The target is a DUF952 domain-containing protein: MFHVVEADRWAEHDADDPYAPDSLDEEGFVHAATNETVQWVGQQFYADADDPRLLVLDREALDAEVRYESGRDGAFPHVYGEIDADAIVDVIQFERDEAGRYVRPERDSP

The starting antibody Fv, numbered sequentially along its heavy (H:) and light (L:) chains, is: VH: EVQLVQSGAEVKKPGSSVKVSCKASGGNFKRYAYSWVRQAPGQGLEWMGGIILLFGFTNYAQKFQGRVTITADESTSTAYMELSSLRSEDTAVYYCAREEIYDGENEIWGQGTLVTVSS VL: NFMLTQPHSVSESPGKTVTISCTRSSGKIRNNPFYWYQQRPGSAPTTVIYRKKPSHSGVPDRFSGSIDSSSNSASLTISGLKTEDEADYYCQSTDMRDHHRVFGGGTKLTVL

Co-folded model of the target and the binder:
């Protein structure tokens, strides 16, 4: 499970603290993506981002409730709470190809 | 490029339903997002909803939630929009549009389907 | 819920340059998909700009888009105006919360 964050926002974050993006206050949940949807999320909402990162999340280490909102709106995980530091198991580059399109990350290796 | 061909014009009575089809020629149907947009006479464009078959994702404008159903048939490369409980205010031209899910540069539109709701 | 505000109409002479604005009321314009549509009288809409660039090879290079994050607005610019450019132009963007799409009210371009 992944969360997209801009480099500047992540640089402001202390890695030992819980992570709470603006969407948690504004919308009530953290936007997450699966390995199948993260590329689309990047293209739709981060096309103009400079050097974004992927937070690699361990779903079983999350204390907050995760909903895979099903039905007509339910294609993406929503995390209803802060993301504990130990649930973030890696921070990787969200890679782009030569045309500037986001590339689906590999789970084992970047 | 490919074309989107929509079903023909329909005349409906209030309280009935209409189902408009949008058939794509060629391409990988799963890699596309389909949107439905309507335009009442003399009015602007109004987004109704869309579908991304690859993700099983369907999304509806709040105004149409509970009255609209958007589906797709991969085997025929056809998207559908069904609007129920029709009213005279639903008289409009209904358009489908298609874009590639990873690159929005090649969005194309169907020719439109006039739906007239009259008593 | 947000709105996209466009001028009702603009006009300019053939060969000149016109700019059509689209301002988003809330939420960041640069963080969301953005489109420009052309609709000629009696015709279906066509997509002319995706974000800043022509949406497909059939769109003339004289069409361009820009996004200004500081004013939370986008602009469609058409240089070398031709009489065939006379149309209604719509902008569209997305609400990140629910992935709903919203159109602007449309701008009627008249080429004198």
């Amino acid at each position: 499970m992944f969360h997209v964050v801009e480099a500047d926002r992540w640089a402001e974050h202390d890695a030992d603290d819980p992570y709470a993006p603006d969407s948690l206050d504004e919308e009530g949940f953290v936007h997450a993506a699966t390995n199948e949807t993260v590329q689309w999320v990047g293209q739709q909402f981060y096309a103009d981002a400079d050097d974004p990162r992927l937070l690699v999340l361990d779903r079983e280490a999350l204390d907050a409730e995760v909903r895979y909102e099903s039905g007509r709106d339910g294609a993406f995980p929503h995390v209803y709470g802060e993301i504990d530091a130990d649930a973030i198991v890696d921070v990787i580059q969200f890679e782009r190809d030569e045309a500037g399109r986001y590339v689906r990350p590999e789970r084992d290796s970047p | 490029e490919v074309q989107l061909v929509q079903s023909g014009a329909e005349v409906k009575k209030p309280g009935s339903s209409v189902k408009v089809s949008c058939k794509a020629s060629g391409g990988n149907f799963k890699r596309y997002a389909y949107s439905w947009v309507r335009q009442a006479p003399g009015q602007g464009l109004e987004w109704m909803g869309g579908i991304i078959l690859l993700f099983g994702f369907t999304n509806y404008a709040q105004k149409f939630q509970g009255r609209v159903t958007i589906t797709a048939d991969e085997s025929t490369s056809t998207a559908y929009m069904e609007l129920s409980s029709l009213r005279s205010e639903d008289t409009a031209v209904y358009y489908c549009a298609r874009e590639e899910i990873y690159d929005g540069e090649n969005e194309i539109w169907g020719q439109g389907t006039l739906v007239t709701v009259s008593s | 819920n947000f709105m996209l505000t466009q001028p009702h109409s603009v006009s300019e002479s053939p060969g000149k340059t016109v700019t059509i604005s689209c301002t988003r009321s809330s939420g960041k314009i640069r963080n969301n998909p953005f489109y420009w549509y052309q609709q000629r009288p009696g015709s279906a809409p066509t997509t002319v700009i995706y974000r800043k660039k022509p949406s497909h090879s059939g769109v003339p290079d004289r069409f361009s888009g820009s996004i200004d994050s500081s004013s939370n607005s986008a602009s469609l610019t058409i240089s070398g105006l031709k009489t065939e450019d006379e149309a209604d132009y719509y902008c569209q963007s997305t609400d990140m919360r629910d992935h709903h799409r919203v159109f602007g009210g449309g701008t009627k371009l008249t080429v004198l």

All structures and binding changes described here are computed rather than measured.

## Variant 1: the two CDR3 loops

H:Tyr102Ser/L:Arg97His ranks far lower than the starting design, which remains the incumbent. Originally, H:Tyr102 lies against target Gln39 and Trp40 and hydrogen-bonds through its backbone to Gln43, while L:Arg97 rests on target Glu27. The variant cannot be placed reliably, so the lost aromatic packing is only a possible cause.

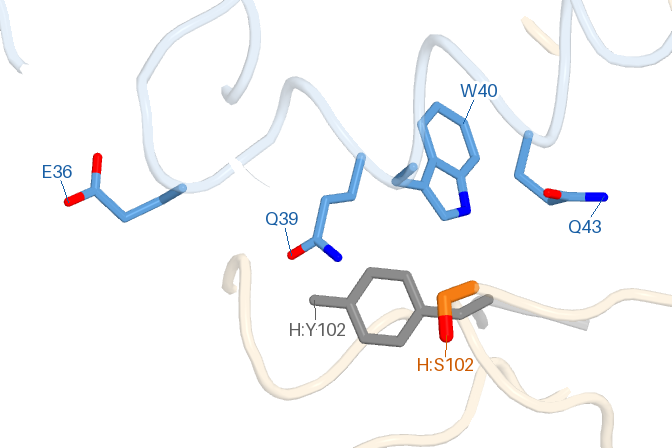
H:Tyr102Ser, with the old side chain gray, the new one orange, and target Glu36, Gln39, Trp40 and Gln43 blue. The close-ups each come from a single predicted structure, whose polar contacts are dashed; the text goes by what most predictions agree on, which may be fewer bonds.

## Variant 2: histidine in CDR-H2

H:Asn59His leaves the ranking essentially unchanged and is not kept. Neither side chain makes lasting contact with the target.

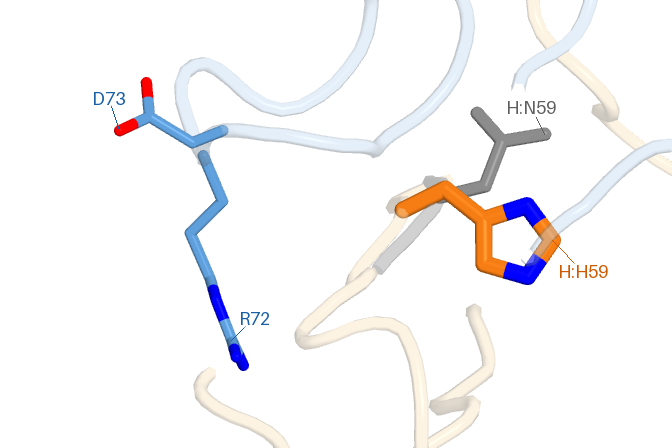
H:Asn59His with target Arg72 and Asp73.

## Variant 3: two light-chain loops

L:Asn32Ser/L:Met96Tyr is predicted to bind more tightly and becomes the incumbent. L:Met96 packs only against target Phe45, whereas tyrosine also reaches His31, Val41 and Tyr46, hydrogen-bonding to the last. A ring with a polar tip appears to suit this largely aromatic patch. Either residue at L:32 merely grazes target Gln44 and Phe45, making the tyrosine the likelier contributor, though neither edit is tested alone.

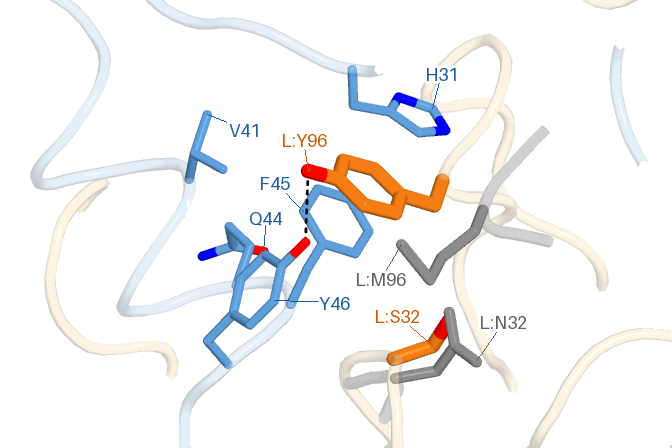
L:Asn32Ser/L:Met96Tyr with target His31, Val41, Gln44, Phe45 and Tyr46.

## Variant 4: a pair in CDR-H2

H:Phe55Tyr/H:Thr58Asn is strongly disfavored by the calculation and is discarded. H:Phe55 sits against target Thr37 and Trp40, while H:Thr58 only brushes target Gly71. An added hydroxyl could be costly to bury, but there is no dependable structure to check this against.

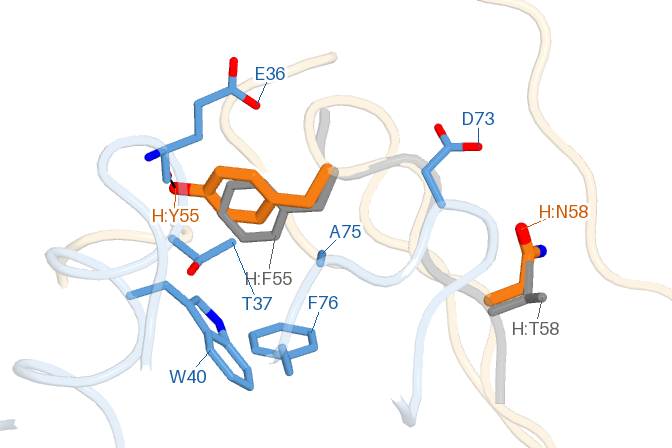
H:Phe55Tyr/H:Thr58Asn with target residues including Thr37, Trp40 and Phe76.

## Variant 5: charges for tyrosines

H:Tyr102Glu/L:Tyr50Arg is predicted to bind much more weakly, so the incumbent stays. Glutamate gives up the tyrosine's packing against target Gln39 and Trp40, and H:Ile101 loses its backbone hydrogen bond to Trp40. In the framework, L:Arg50 bonds to the backbone of target Gln43, while neighboring L:Arg51 loses its bonds to that residue and Gln44. New links from H:Glu99 to target Gln44 and from L:Arg51 to target Asp48 apparently cannot compensate.

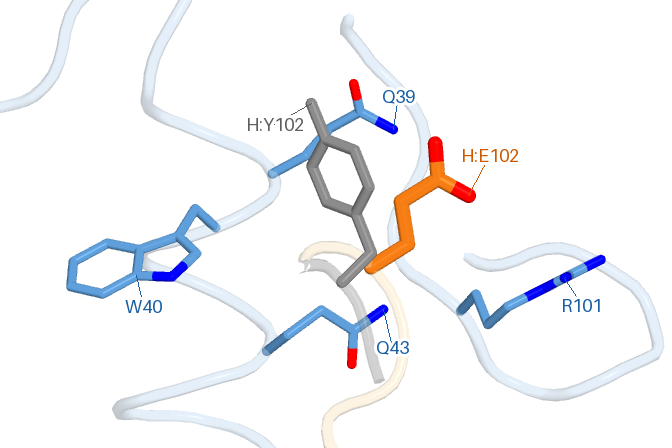
H:Tyr102Glu with target Gln39, Trp40, Gln43 and Arg101.

## Variant 6: two charged positions

H:Asp103Glu/L:Arg51Tyr is expected to hurt greatly and is dropped. H:Asp103 forms a salt bridge with target Arg101, and L:Arg51 hydrogen-bonds to the backbone of target Gln43 and Gln44. Tyrosine lacks arginine's multiple donors, and a longer acid could shift the bridge, but both ideas are speculative because the variant's placement is uncertain.

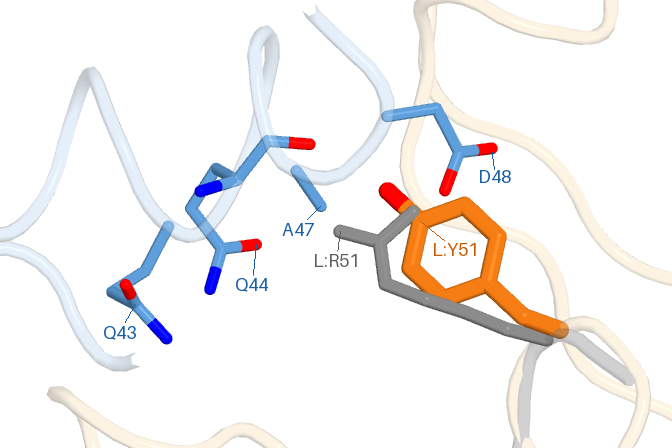
L:Arg51Tyr laid onto the incumbent's pose, with target Gln43, Gln44, Ala47 and Asp48.

## Variant 7: CDR-H2 and CDR-L3

H:Thr58Asn/L:Arg97Met ranks far lower and is rejected. L:Arg97 lies against target Glu27 and Phe29, but methionine keeps only Glu27, and adjacent L:Tyr96 loses target Val41. H:58 stays peripheral, although H:Gly56 gains a backbone hydrogen bond with target Arg72. Thinner CDR-L3 packing may explain the drop, but the asparagine could share the blame.

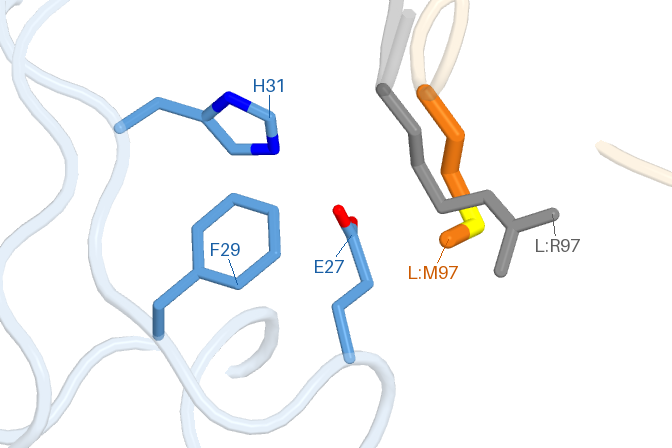
L:Arg97Met with target Glu27, Phe29 and His31.

## Variant 8: glycine in CDR-L1

The calculation is indifferent to L:Asn31Gly, so the asparagine stays. It only skims target Gln44 and Phe45, while glycine makes a backbone hydrogen bond to target Asp48. A new hydrogen bond need not help, since it often just replaces one with water.

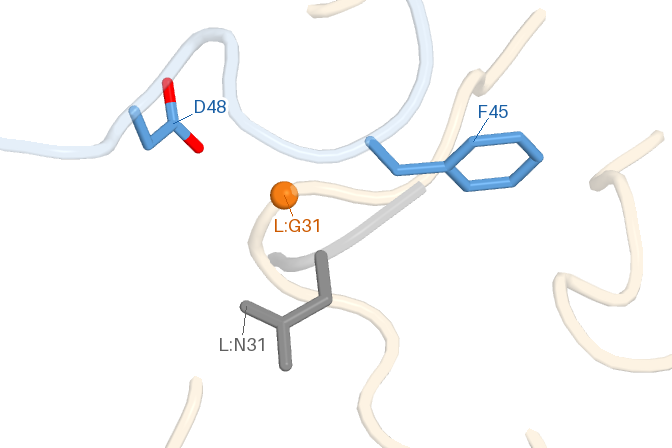
L:Asn31Gly with target Phe45 and Asp48.

## Variant 9: CDR-H1 and CDR-L3

H:Arg31Asp/L:Thr94Leu is favored by the calculation, and both edits are carried forward. L:Thr94 contacts target Phe45, whereas the larger, nonpolar leucine spans both Trp40 and Phe45, plausibly burying more aromatic surface. Neither residue at H:31 makes steady contact, though the charge reversal could contribute at a distance.

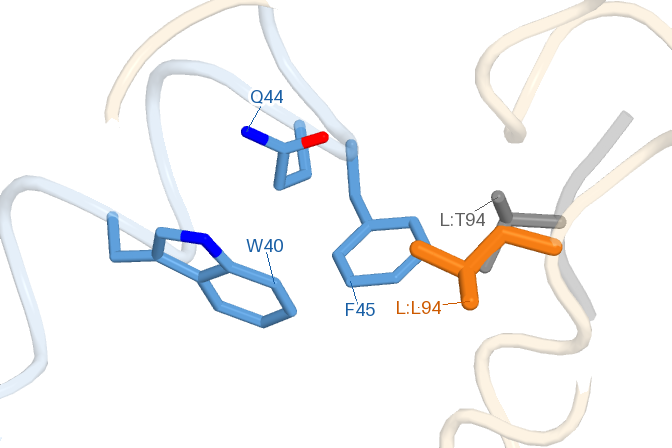
L:Thr94Leu with target Trp40, Gln44 and Phe45.

## Variant 10: two CDR3 tyrosines

H:Tyr102His/L:Tyr96Leu is predicted to bind far more weakly and is set aside. Histidine keeps target Gln39 but loses Trp40 and the backbone hydrogen bonds to Gln43 and Gln44. Of the partners of L:Tyr96, leucine retains only target Phe45. H:Ile101 and L:Leu94 also lose their hold on target Trp40. These losses seem to outweigh a new salt bridge between L:Lys28 and target Glu26.

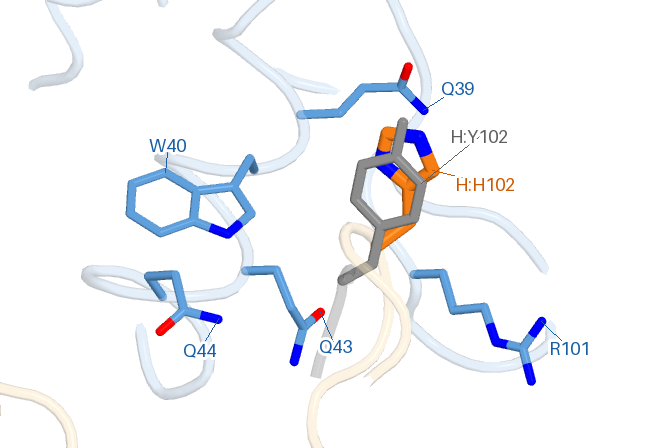
H:Tyr102His with target Gln39, Trp40, Gln43 and Gln44.

## Variant 11: small polar side chains

H:Thr58Asn/H:Tyr102Thr ranks lower, leaving the incumbent in place. H:Thr102 forfeits the ring's packing against target Gln39 and Trp40 and only grazes Gln43 and Arg101. H:Ile101 now settles against target Trp40, perhaps softening the loss. Either residue at H:58 hardly reaches target Ser70, so the contacts point to H:102 without isolating it.

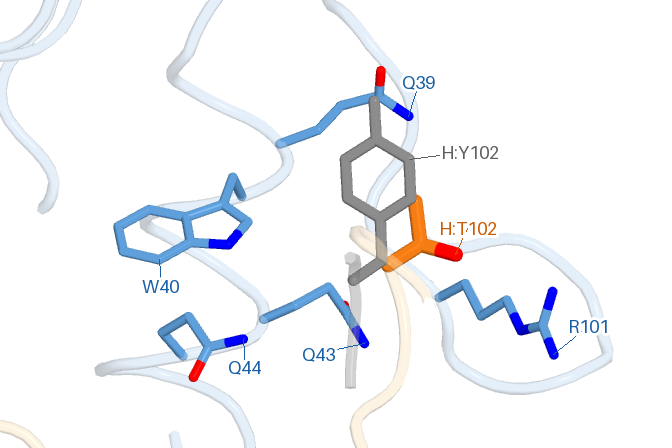
H:Tyr102Thr with target Gln39, Trp40, Gln43 and Arg101.

## Variant 12: tyrosine at L:99

L:His99Tyr is expected to help and joins the incumbent. Both rings nestle against target Trp40, Phe45 and Phe76, but the hydrogen bond moves from target Glu69 to His78. As a lone edit, it earns the credit. Tyrosine probably preserves the aromatic packing while reaching a better-placed polar partner.

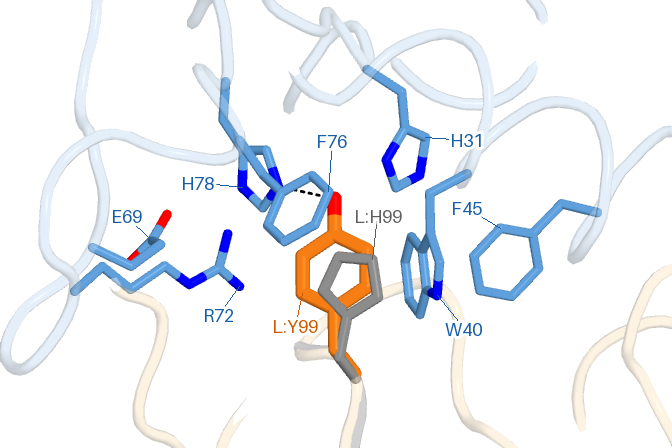
L:His99Tyr with target Trp40, Phe45, Glu69, Phe76 and His78.

## Variant 13: tryptophan at L:99

With L:Tyr99Trp, the design ranks far lower, so tyrosine stays. Tryptophan meets the same three target rings but lacks the bond to His78. Nearby, L:Leu94 loses target Trp40 and Gln44, and L:Tyr96 loses target Val41. The bulkier ring seems to keep its own packing at its neighbors' expense.

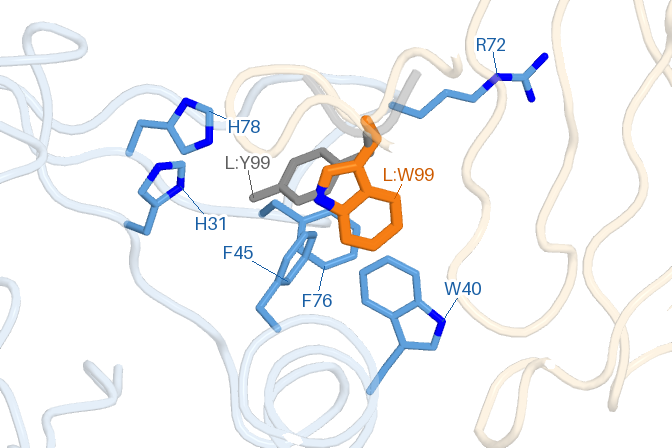
L:Tyr99Trp with target Trp40, Phe45, Phe76 and His78.

## Variant 14: shorter side chains

H:Ile101Val/L:Arg30Gly ranks about level with the incumbent and is not adopted. Valine keeps the backbone hydrogen bond to target Trp40, though not the one to Gln44. Contact through the backbone may explain why a similar side chain is tolerated. L:30 has only glancing contact with target Asp48 either way.

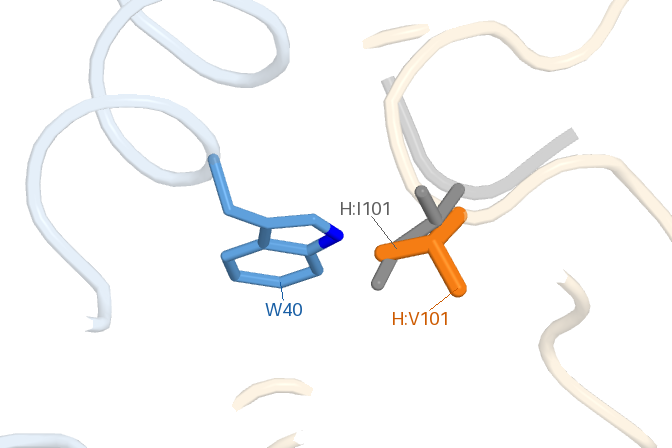
H:Ile101Val with target Trp40.

## Variant 15: CDR-L1 and CDR-L3

L:Pro33His/L:Tyr99Ser is heavily disfavored by the calculation and is not retained. L:Pro33 rests on target Gln44 and Phe45, and L:Tyr99 engages target Trp40, Phe45, Phe76 and His78. Histidine may crowd the first site and serine may underfill the second, but no reliable pose emerges to show either.

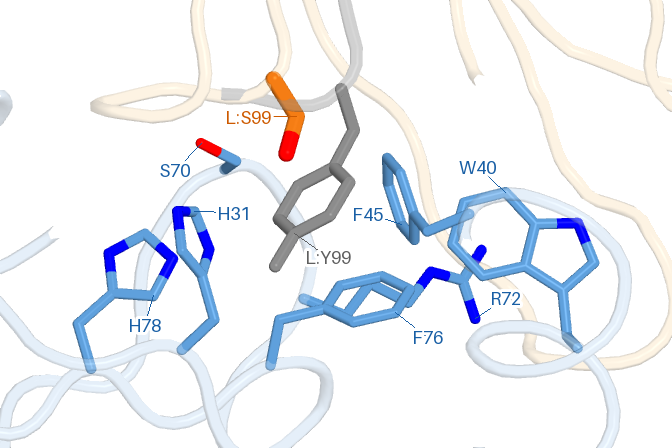
L:Tyr99Ser with target Trp40, Phe45, Phe76 and His78.

## Variant 16: a pair in CDR-H3

H:Ile101Val/H:Gly104Pro is expected to make little difference, and the incumbent stands. Valine leans on target Trp40, and a backbone hydrogen bond to Gln43 replaces those to Trp40 and Gln44. Proline brushes target Gln43 and Gln44, where glycine has no lasting contact. The exchanges appear to balance.

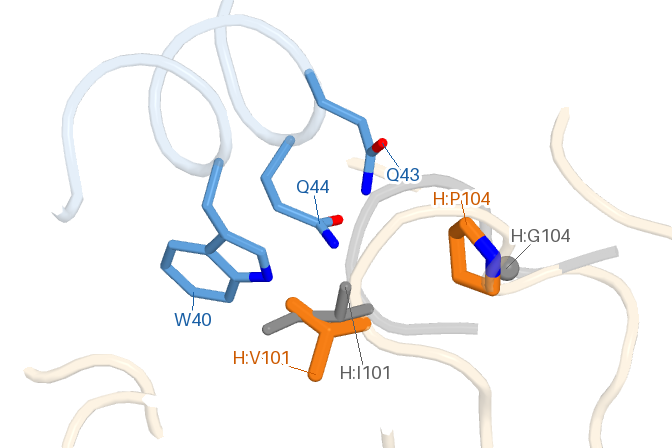
H:Ile101Val/H:Gly104Pro with target Trp40, Gln43 and Gln44.

## Variant 17: glycine in a new background

L:Asn31Gly is again neutral in the calculation and is left out. Like asparagine, glycine skims target Gln44 and Phe45, adding only a faint touch on Tyr46. The bond to target Asp48 does not recur, suggesting it is incidental.

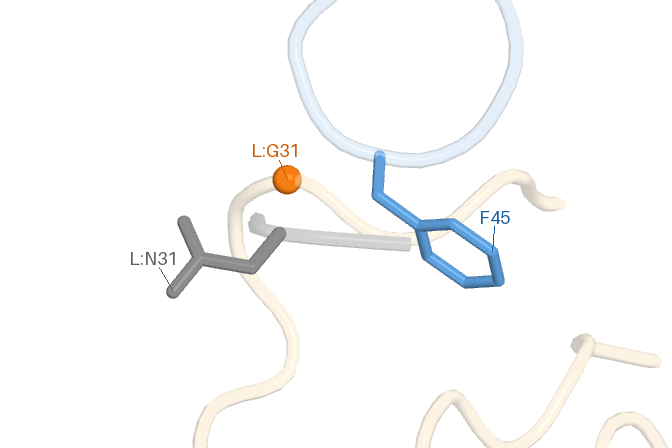
L:Asn31Gly with target Phe45.

## The resulting design

The best design is variant 12, which carries H:Arg31Asp/L:Asn32Ser/L:Thr94Leu/L:Met96Tyr/L:His99Tyr. It ranks far higher than the start, and its interface is predicted with confidence.

Its sequence is: VH: EVQLVQSGAEVKKPGSSVKVSCKASGGNFKDYAYSWVRQAPGQGLEWMGGIILLFGFTNYAQKFQGRVTITADESTSTAYMELSSLRSEDTAVYYCAREEIYDGENEIWGQGTLVTVSS VL: NFMLTQPHSVSESPGKTVTISCTRSSGKIRNSPFYWYQQRPGSAPTTVIYRKKPSHSGVPDRFSGSIDSSSNSASLTISGLKTEDEADYYCQSLDYRDYHRVFGGGTKLTVL

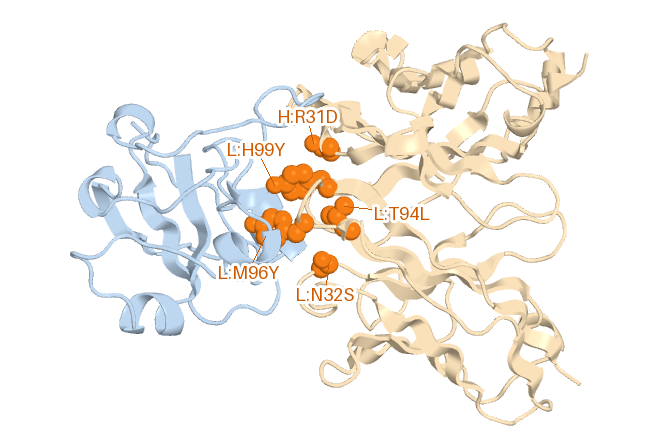
The final complex, with the target pale blue, the binder pale orange and the side chains that differ from the start as orange spheres.

## What this target wants

The predictions favor close packing around target Trp40 and Phe45. CDR-L3 supplies much of it through a nonpolar leucine at L:94 and tyrosines at L:96 and L:99, which also hydrogen-bond to target Tyr46 and His78, respectively. H:Ile52, H:Phe55 and H:Tyr102 add cover for target Trp40, H:Phe57 meets target Phe76, and compact L:Pro33 lies against target Gln44 and Phe45.

Around that core, the favored design engages target Gln43 and Gln44 through L:Arg51 and the CDR-H3 backbone, pairs H:Asp103 with target Arg101, and lays L:Arg97 against target Phe29.

The predictions disfavor tryptophan at L:99. They also disfavor every variant that replaces H:Tyr102, shrinks L:Tyr96 or L:Tyr99, removes L:Arg51 or L:Arg97, or introduces H:Asn58, although that evidence comes from paired edits. The single edits at loosely engaged H:59 and L:31 offer no predicted gain.